Reshaping a minibinder for General stress protein 26

The surface this binder covers on General stress protein 26, from Micromonospora, is assembled from strands, helices and loops, and it mixes nonpolar side chains with polar and charged ones. The binder is a helical miniprotein of 85 residues.

Target sequence: MSSDRPRSDDVRRRVTELVRAARTCVLTTFGLDGRLVGRPMLLQQAEFDGDLWFFAYADSTKVRQIRVNPEVNAAFPDHGNQAWVSLSGTAQEAYDPERARRLWSPPLWIWFPDGPATSGLTLLRVRVSSAVHWDAPGGSRLDLLDPARGKVPERPPRPARNREVRF

Starting binder sequence: MKKLTKKEEKKELKKDAEIIKAVAEGGDVDMSKITKRGVMRLARMTPKERHKAFKNGEDDAHERYEQFYDDLFMQGLRLEAEDAQ

Modelled complex:
């Protein structure tokens, strides 16, 4: 680990901690009219390895929007710890009966009456490409994309903007 | 979850019917009045029942159902948080 990049390991660890502690987020998708649309989603308990998992109905508007434009943002406020995280990435349907059973949790019965076998149920996988967090004493941006894998033009991660600026 | 008398249960079911009608017609719905039992009943509608109640071929009805389901999800989260205390 170089001194120029110790923040990458710290940011990844902190993002992992925040996501593991979170239960809900606002998931934002693109509508067909170009507007951003957000709604609460319940994060399924899985070891955060760069993926987020959510149950949804396959015929819902959010899922149809993702099929057209997979770019999403997941925002996790944690006011109790004065912390926030913003995760950007791409979403796709990734339903699998064994995964649905493993990810299932009891509160979901309220919305999905037949459990993991509920008719029309799907799983959304969000592959996180970048993360930004804010907590005391600061925040950081982490780019999770592998430049070799995606050949994405990479901009250096910027330091968190937590210093006061006078105008 | 608290047990309901027969009168209370009948009153809740009547409220459910009024909620469904309001959603289908674009009326106002006070989500905070929907009990956990109501969330479970309204969220457990089959795809066929939902199509019959909320999908009439008009874009407005479809959007109203989607918004209602997201609101119902949020009410369920609030009620679960209350039960966890």
């Amino acid at each position: 680990m170089s001194s120029d990049r110790p923040r990458s390991d710290d940011v990844r660890r902190r993002v992992t901690e925040l996501v593991r502690a979170a239960r809900t987020c606002v998931l934002t998708t693109f509508g067909l009219d170009g507007r951003l649309v957000g709604r609460p989603m319940l994060l399924q308990q899985a070891e955060f390895d760069g993926d987020l998992w959510f149950f949804a109905y396959a015929d819902s508007t959010k899922v149809r929007q993702i099929r057209v434009n997979p770019e999403v943002n997941a925002a996790f406020p944690d006011h109790g710890n004065q912390a926030w995280v913003s995760l950007s990435g791409t979403a796709q349907e990734a339903y699998d009966p064994e995964r649905a059973r493993r990810l299932w949790s009891p509160p979901l019965w309220i919305w999905f009456p037949d459990g993991p076998a509920t008719s029309g149920l799907t799983l959304l996988r969000v592959r996180v490409s970048s993360a930004v967090h804010w907590d005391a004493p600061g925040g950081s941006r982490l780019d999770l994309l592998d430049p070799a894998r995606g050949k994405v033009p990479e901009r250096p991660p910027r330091p968190a903007r937590n210093r006061e600026v006078r105008f | 979850m608290k047990k309901l008398t027969k009168k209370e249960e009948k009153k809740e079911l009547k409220k459910d019917a009024e909620i469904i009608k309001a959603v289908a017609e674009g009326g106002d719905v006070d989500m905070s009045k929907i009990t956990k039992r109501g969330v479970m009943r309204l969220a457990r509608m089959t795809p066929k029942e939902r199509h019959k109640a909320f999908k009439n071929g008009e874009d407005d009805a479809h959007e109203r159902y989607e918004q209602f389901y997201d609101d119902l999800f949020m009410q369920g989260l609030r009620l679960e948080a209350e039960d966890a205390q």

Every structure and outcome here is a computed view of the interface, and none comes from a lab measurement. Each variant changes the binder and is compared with the parent sequence, meaning the best design up to that point.

Problem: How does p.Val39Thr + p.Tyr69Lys + p.Phe73Leu + p.Glu80Lys look for binding? Binder Val39 and Glu80 rest on target Ile110, binder Tyr69 meets target Tyr57, and binder Phe73 sits against target Pro40, Met41, Leu42 and Trp111.

Solution: Poor; predicted binding deteriorates, and the starting design stays the parent sequence. The variant has no reliable placement on the target, and no single change can be blamed.

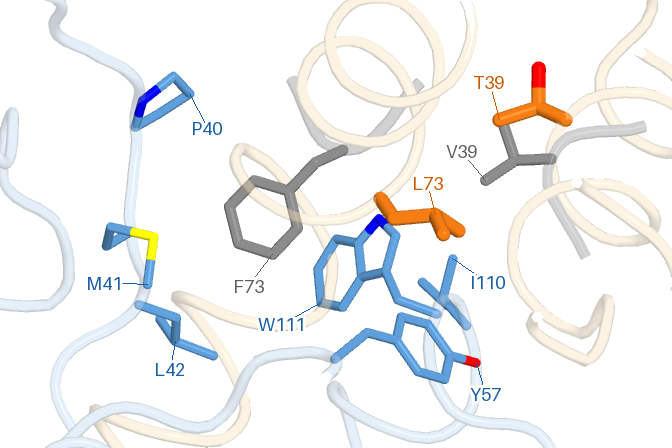
Binder p.Phe73Leu + p.Val39Thr laid onto the parent's pose, with old side chains gray, new ones orange, and target residues including Pro40, Ile110 and Trp111 blue. These views use one predicted model apiece and draw its polar contacts as dashes; the text follows the consensus of the predictions, so the two can differ.

Problem: Should we expect p.Asp70Ser + p.Phe73Glu + p.Glu80Asp to boost binding? All three lie in the binder's third helix, where Asp70 touches target Arg39 and forms a salt bridge with target Lys62.

Solution: No, expect a decline. The pose becomes uncertain, perhaps because a salt bridge is removed while a charge enters nonpolar surroundings.

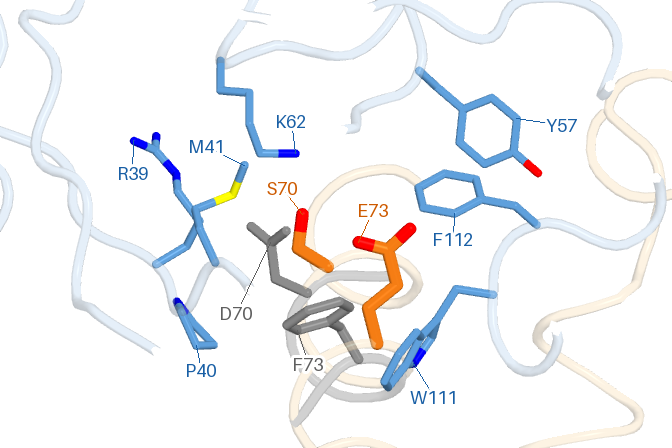
Binder p.Phe73Glu + p.Asp70Ser laid onto the parent's pose, near target Arg39, Pro40, Lys62 and Trp111.

Problem: Does p.Lys36Met + p.Arg44Trp + p.Tyr69Leu + p.Glu80Val retain less affinity than the parent sequence? In the binder's second helix, Lys36 grazes target Ile110 and Arg44 leans on target Pro113. The other two meet target Tyr57 and Ile110.

Solution: Yes, it is predicted to retain less. With no dependable pose, the contacts cannot say why.

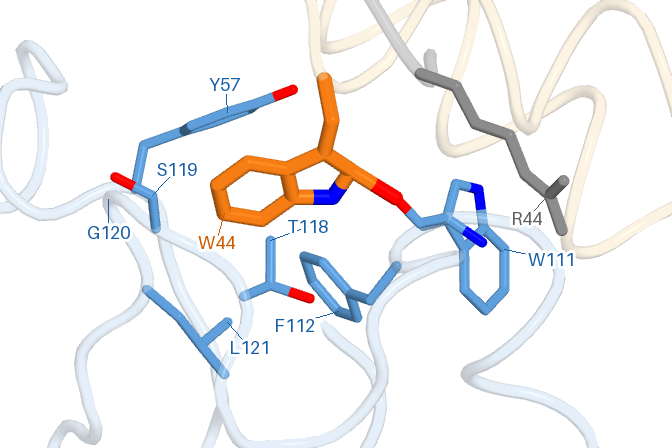
Binder p.Arg44Trp with target residues including Tyr57, Trp111 and Phe112.

Problem: How does p.Phe73Thr alone change binding? Binder Phe73 lies across the target strand from Pro40 to Leu42 and also contacts target Trp111, with which it shares a backbone hydrogen bond.

Solution: It erodes predicted binding, and no clear pose remains. Small, polar threonine probably cannot span the space the ring fills.

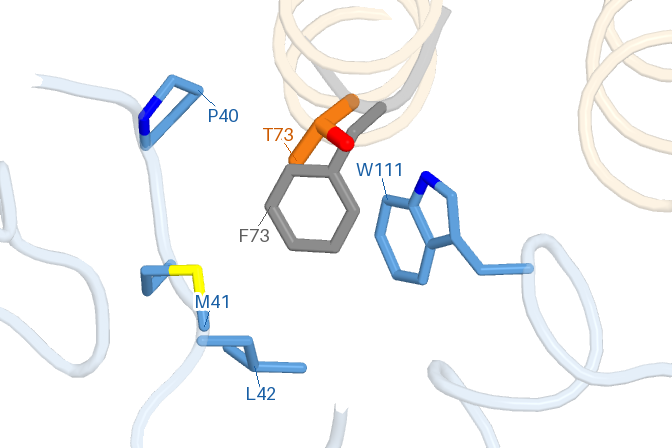
Binder p.Phe73Thr beside target Pro40, Met41, Leu42 and Trp111.

Problem: What is the verdict on p.Phe73Val, which replaces the same ring between target Pro40 and Trp111?

Solution: Detrimental in the prediction, with the placement again unresolved. Valine is shaped like threonine but is nonpolar, which suggests that a greasy side chain also needs reach here.

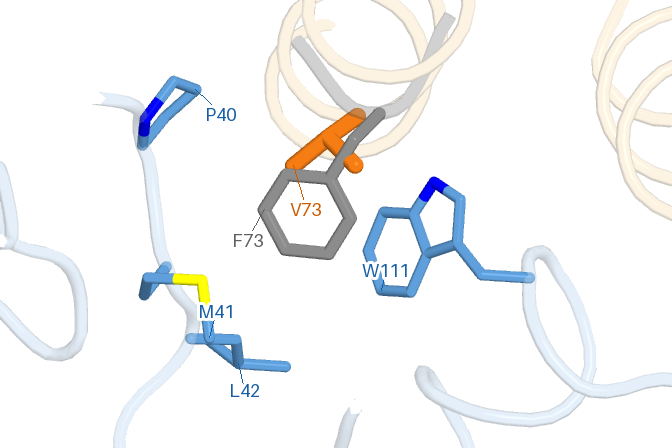
Binder p.Phe73Val beside target Pro40, Met41, Leu42 and Trp111.

Problem: How does p.Leu72Phe + p.Leu77Arg look for binding? On the binder's third helix, Leu72 brushes target Trp111, while Leu77 rests against target Thr24 and Trp111.

Solution: Poor; modelled binding weakens and the pose cannot be trusted. Arginine's charge may suit this contact badly, or the added ring may crowd it.

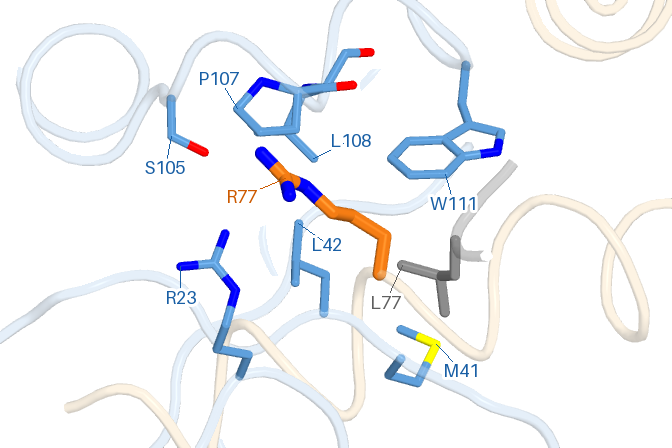
Binder p.Leu77Arg laid onto the parent's pose, near target Arg23, Leu42, Leu108 and Trp111.

Problem: Should we expect p.Glu66Arg + p.Met74Phe to boost binding? Binder Glu66 lies against target Ser60 and Thr61, hydrogen bonding to the latter's backbone, and binder Met74 touches target Pro40.

Solution: No, expect a decline. No settled pose emerges. Arginine probably cannot replace a carboxylate as a hydrogen bond acceptor, though the new phenylalanine may also contribute.

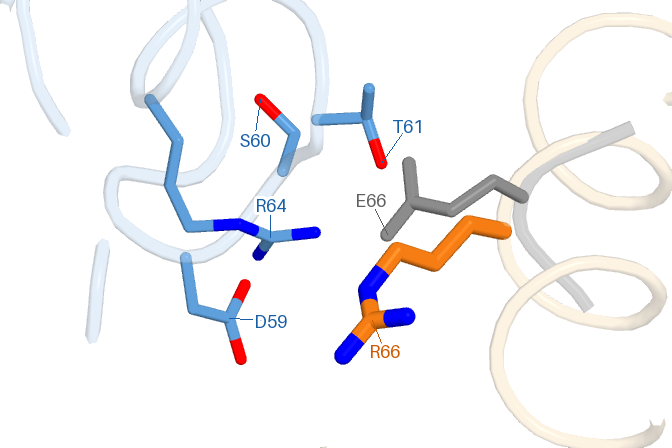
Binder p.Glu66Arg laid onto the parent's pose, near target Asp59, Ser60, Thr61 and Arg64.

Problem: Does p.Arg50Lys + p.Leu72Ile + p.Phe73Leu + p.Glu80Leu retain less affinity than the parent sequence? Binder Arg50 and Leu72 skim target Tyr57 and Trp111 respectively, while binder Phe73 and Glu80 make fuller contact around target Trp111 and Ile110.

Solution: Yes, computed affinity falls, and the binder's position is unclear. Losing the ring is a plausible cause, given the single changes at binder position 73.

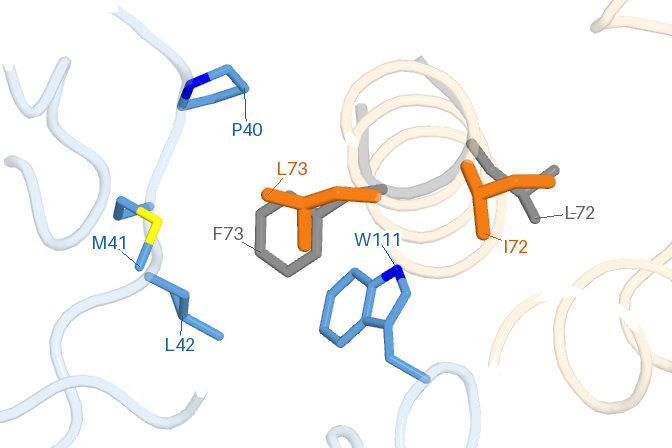
Binder p.Phe73Leu + p.Leu72Ile beside target Pro40, Met41, Leu42 and Trp111.

Problem: How does p.Arg44Lys + p.Phe73Ala change binding? Binder Arg44 meets target Pro113 in a loop, and binder Phe73 bridges the target's strand and Trp111.

Solution: It erodes predicted binding, so the starting design is still the parent sequence. There is no firm pose to inspect, but alanine's lone methyl group likely leaves a gap.

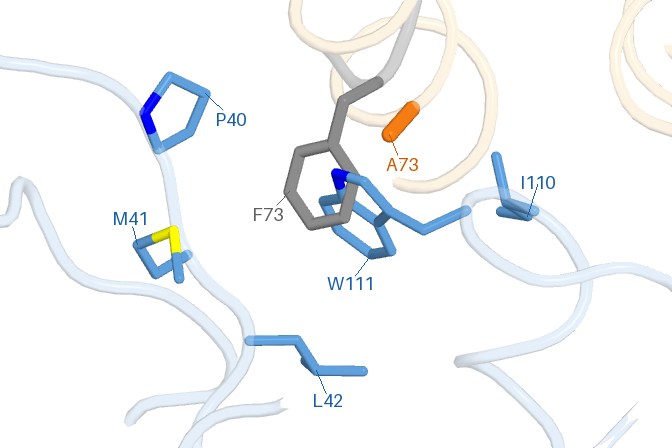
Binder p.Phe73Ala with target Pro40, Met41, Leu42, Ile110 and Trp111.

Problem: What is the verdict on p.Glu80Asp alone? Binder Glu80, near the end of the third helix, lies against target Ile110.

Solution: Beneficial in the prediction, and this becomes the parent sequence. Binder Asp80 makes no lasting target contact, while binder Asp70 gains one with target Pro40. Drawing a charge back from a nonpolar residue may help, but the contacts do not settle the reason.

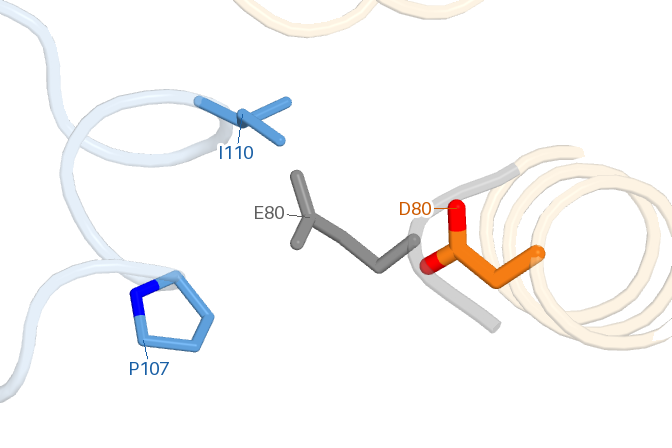
Binder p.Glu80Asp near target Pro107 and Ile110.

Problem: How does p.Glu66Val + p.Phe73Ile + p.Met74Ser look for binding? Binder Glu66 now hydrogen bonds to both the backbone and side chain of target Thr61. Binder Phe73 touches target Thr24, Pro40 and Trp111, and binder Met74 meets target Pro40.

Solution: Very poor; predicted binding deteriorates sharply, leaving no credible pose. The likely cost is losing hydrogen bonds and nonpolar contact at once.

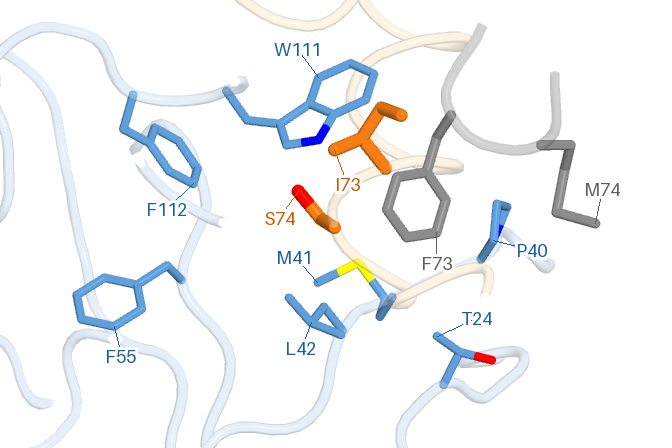
Binder p.Phe73Ile + p.Met74Ser laid onto the parent's pose, near target Thr24, Pro40, Leu42 and Trp111.

Problem: Should we expect p.Arg44Lys + p.Arg50Met + p.Phe73Met to boost binding? Binder Arg44 now grazes target Trp109, Ile110 and Pro113, and binder Arg50 skims target Tyr57 and Trp111. Binder Phe73 sits among target Thr24, Pro40 and Trp111.

Solution: Yes, a boost is predicted, and all three changes carry forward. Binder Lys44 settles on target Pro113, binder Met50 on target Tyr57, and binder Met73 on target Pro40, Leu42 and Trp111. Binder His51 also gains target Tyr57, and binder Phe54 gains target Asp59 and Arg64. Long, flexible methionine may fit where branched side chains do not, although the gain could equally come from the second helix.

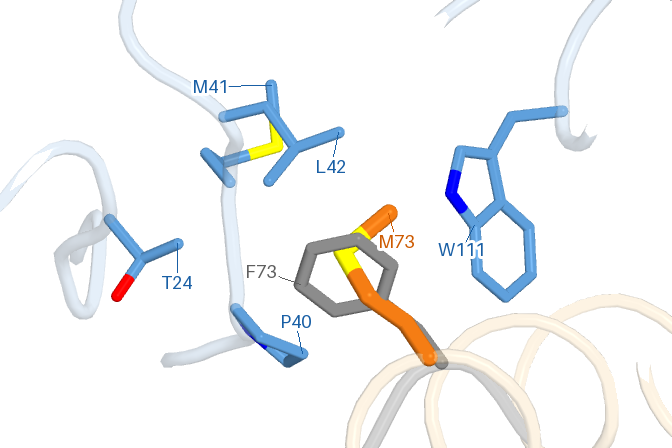
Binder p.Phe73Met among target Thr24, Pro40, Met41, Leu42 and Trp111.

Problem: Does p.Phe54Tyr + p.Gly76Tyr retain less affinity than the parent sequence? Binder Phe54 lies against target Asp59 and Arg64, while binder Gly76, in the third helix, has no regular partner on the target.

Solution: No, it is predicted to hold more, and both changes are kept. Binder Tyr54 has the same neighbours as before, and binder Tyr76 reaches target Ile110 and Trp111. Covering that nonpolar pair is the likelier source of the gain, though neither change is tested alone.

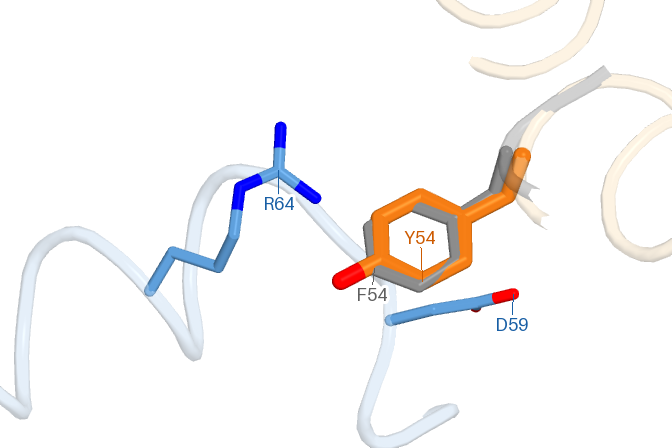
Binder p.Phe54Tyr beside target Asp59 and Arg64.

Problem: How does p.Lys44Ala + p.Tyr54Asp + p.Glu66Asp + p.Asp80Glu change binding? Binder Lys44 touches target Pro113, binder Tyr54 meets target Asp59 and Arg64, and binder Glu66 holds target Ser60 and Thr61. Binder Asp80 has no consistent contact.

Solution: It boosts predicted binding, and all four changes enter the parent sequence. Binder Asp54 forms a salt bridge with target Arg64, despite the like charge of target Asp59 nearby. Binder Ala44 and Asp66 preserve their predecessors' contacts, hydrogen bonds included, and the restored Glu80 has no steady partner. Binder Tyr69 regains target Tyr57, and binder Asp70 pairs with target Lys62 again. Better charge pairing may explain the result, but the credit belongs to the set.

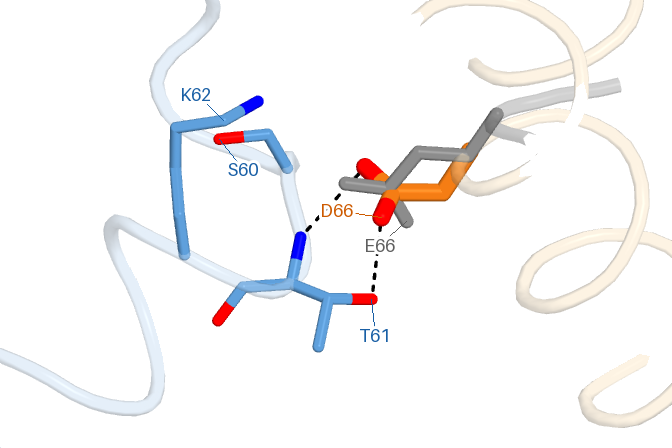
Binder p.Glu66Asp beside target Ser60, Thr61 and Lys62.

Problem: What is the verdict on p.Lys15Ala + p.Asp54Phe? Binder Lys15, in the first helix, makes no sustained target contact, and binder Asp54 pairs with target Arg64.

Solution: Neutral; predicted binding is about the same, and the parent sequence stays. Binder Phe54 rests on target Asp59 and Arg64. That contact, with relief from charge repulsion, may offset the lost salt bridge.

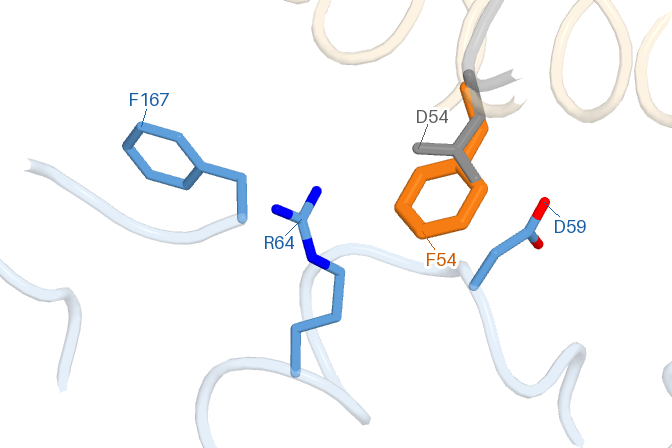
Binder p.Asp54Phe with target Asp59, Arg64 and Phe167.

Problem: How does p.Gly38Ala + p.Asp54Phe look for binding? Binder Gly38, in the second helix, has no stable target contact, while binder Asp54 sits by target Asp59 and Arg64.

Solution: Unremarkable, with modelled binding roughly unchanged, so neither change is kept. The ring again meets target Asp59 and Arg64, binder Ala38 finds no lasting partner, and binder Val39 loses touch with target Trp111. Ring and salt bridge again seem an even trade.

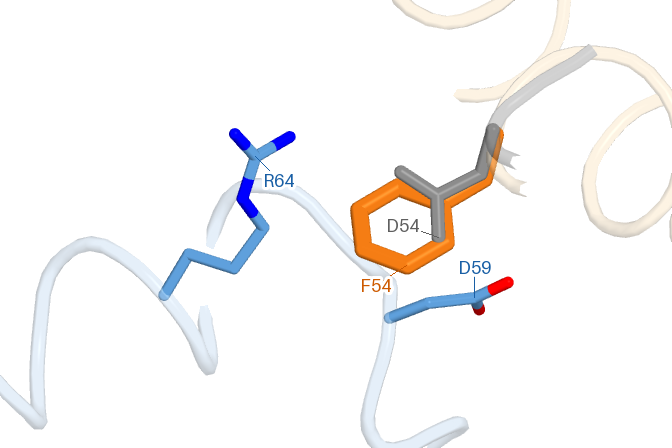
Binder p.Asp54Phe beside target Asp59 and Arg64.

The best design overall is predicted to bind far better than the start. It carries p.Arg44Ala + p.Arg50Met + p.Phe54Asp + p.Glu66Asp + p.Phe73Met + p.Gly76Tyr.

Final binder sequence: MKKLTKKEEKKELKKDAEIIKAVAEGGDVDMSKITKRGVMRLAAMTPKEMHKADKNGEDDAHERYDQFYDDLMMQYLRLEAEDAQ

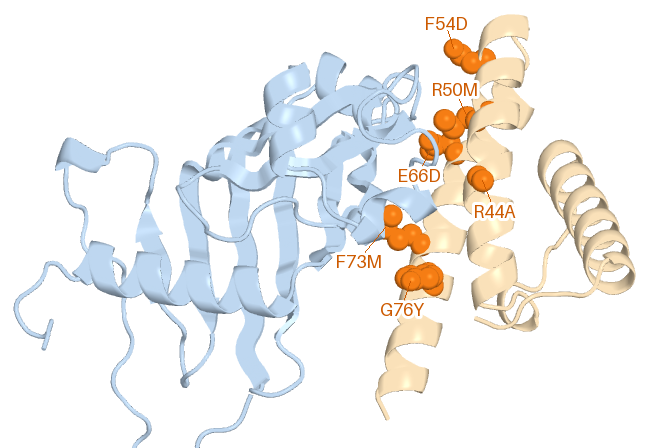
The final complex, with the target pale blue, the binder pale orange, and side chains that differ from the start as orange spheres.

The predictions favor a binder whose second and third helices cover the nonpolar patch of target Pro40, Leu42, Ile110 and Trp111. At binder position 73 they favor a nonpolar side chain with reach, methionine or phenylalanine. Around it, the best design places Val39, Met40, Ala43, Leu72, Met74 and Tyr76 on that patch, Leu77 on target Thr24, and Met50, His51 and Tyr69 around target Tyr57.

On the polar side, they favor an acidic residue at binder position 66 to hydrogen bond with target Thr61, and binder Asp70 opposite target Lys62. Binder position 54 accepts either aspartate or an aromatic ring, and position 44 can be as small as alanine.

The clearest thing to avoid is a short, branched side chain at binder position 73. Leucine, isoleucine, alanine and glutamate there also appear only in variants predicted to bind worse, as do losing the acid at binder position 66 or 70 and replacing binder Tyr69, Met74 or Leu77. Those changes always come with others, so they are softer warnings.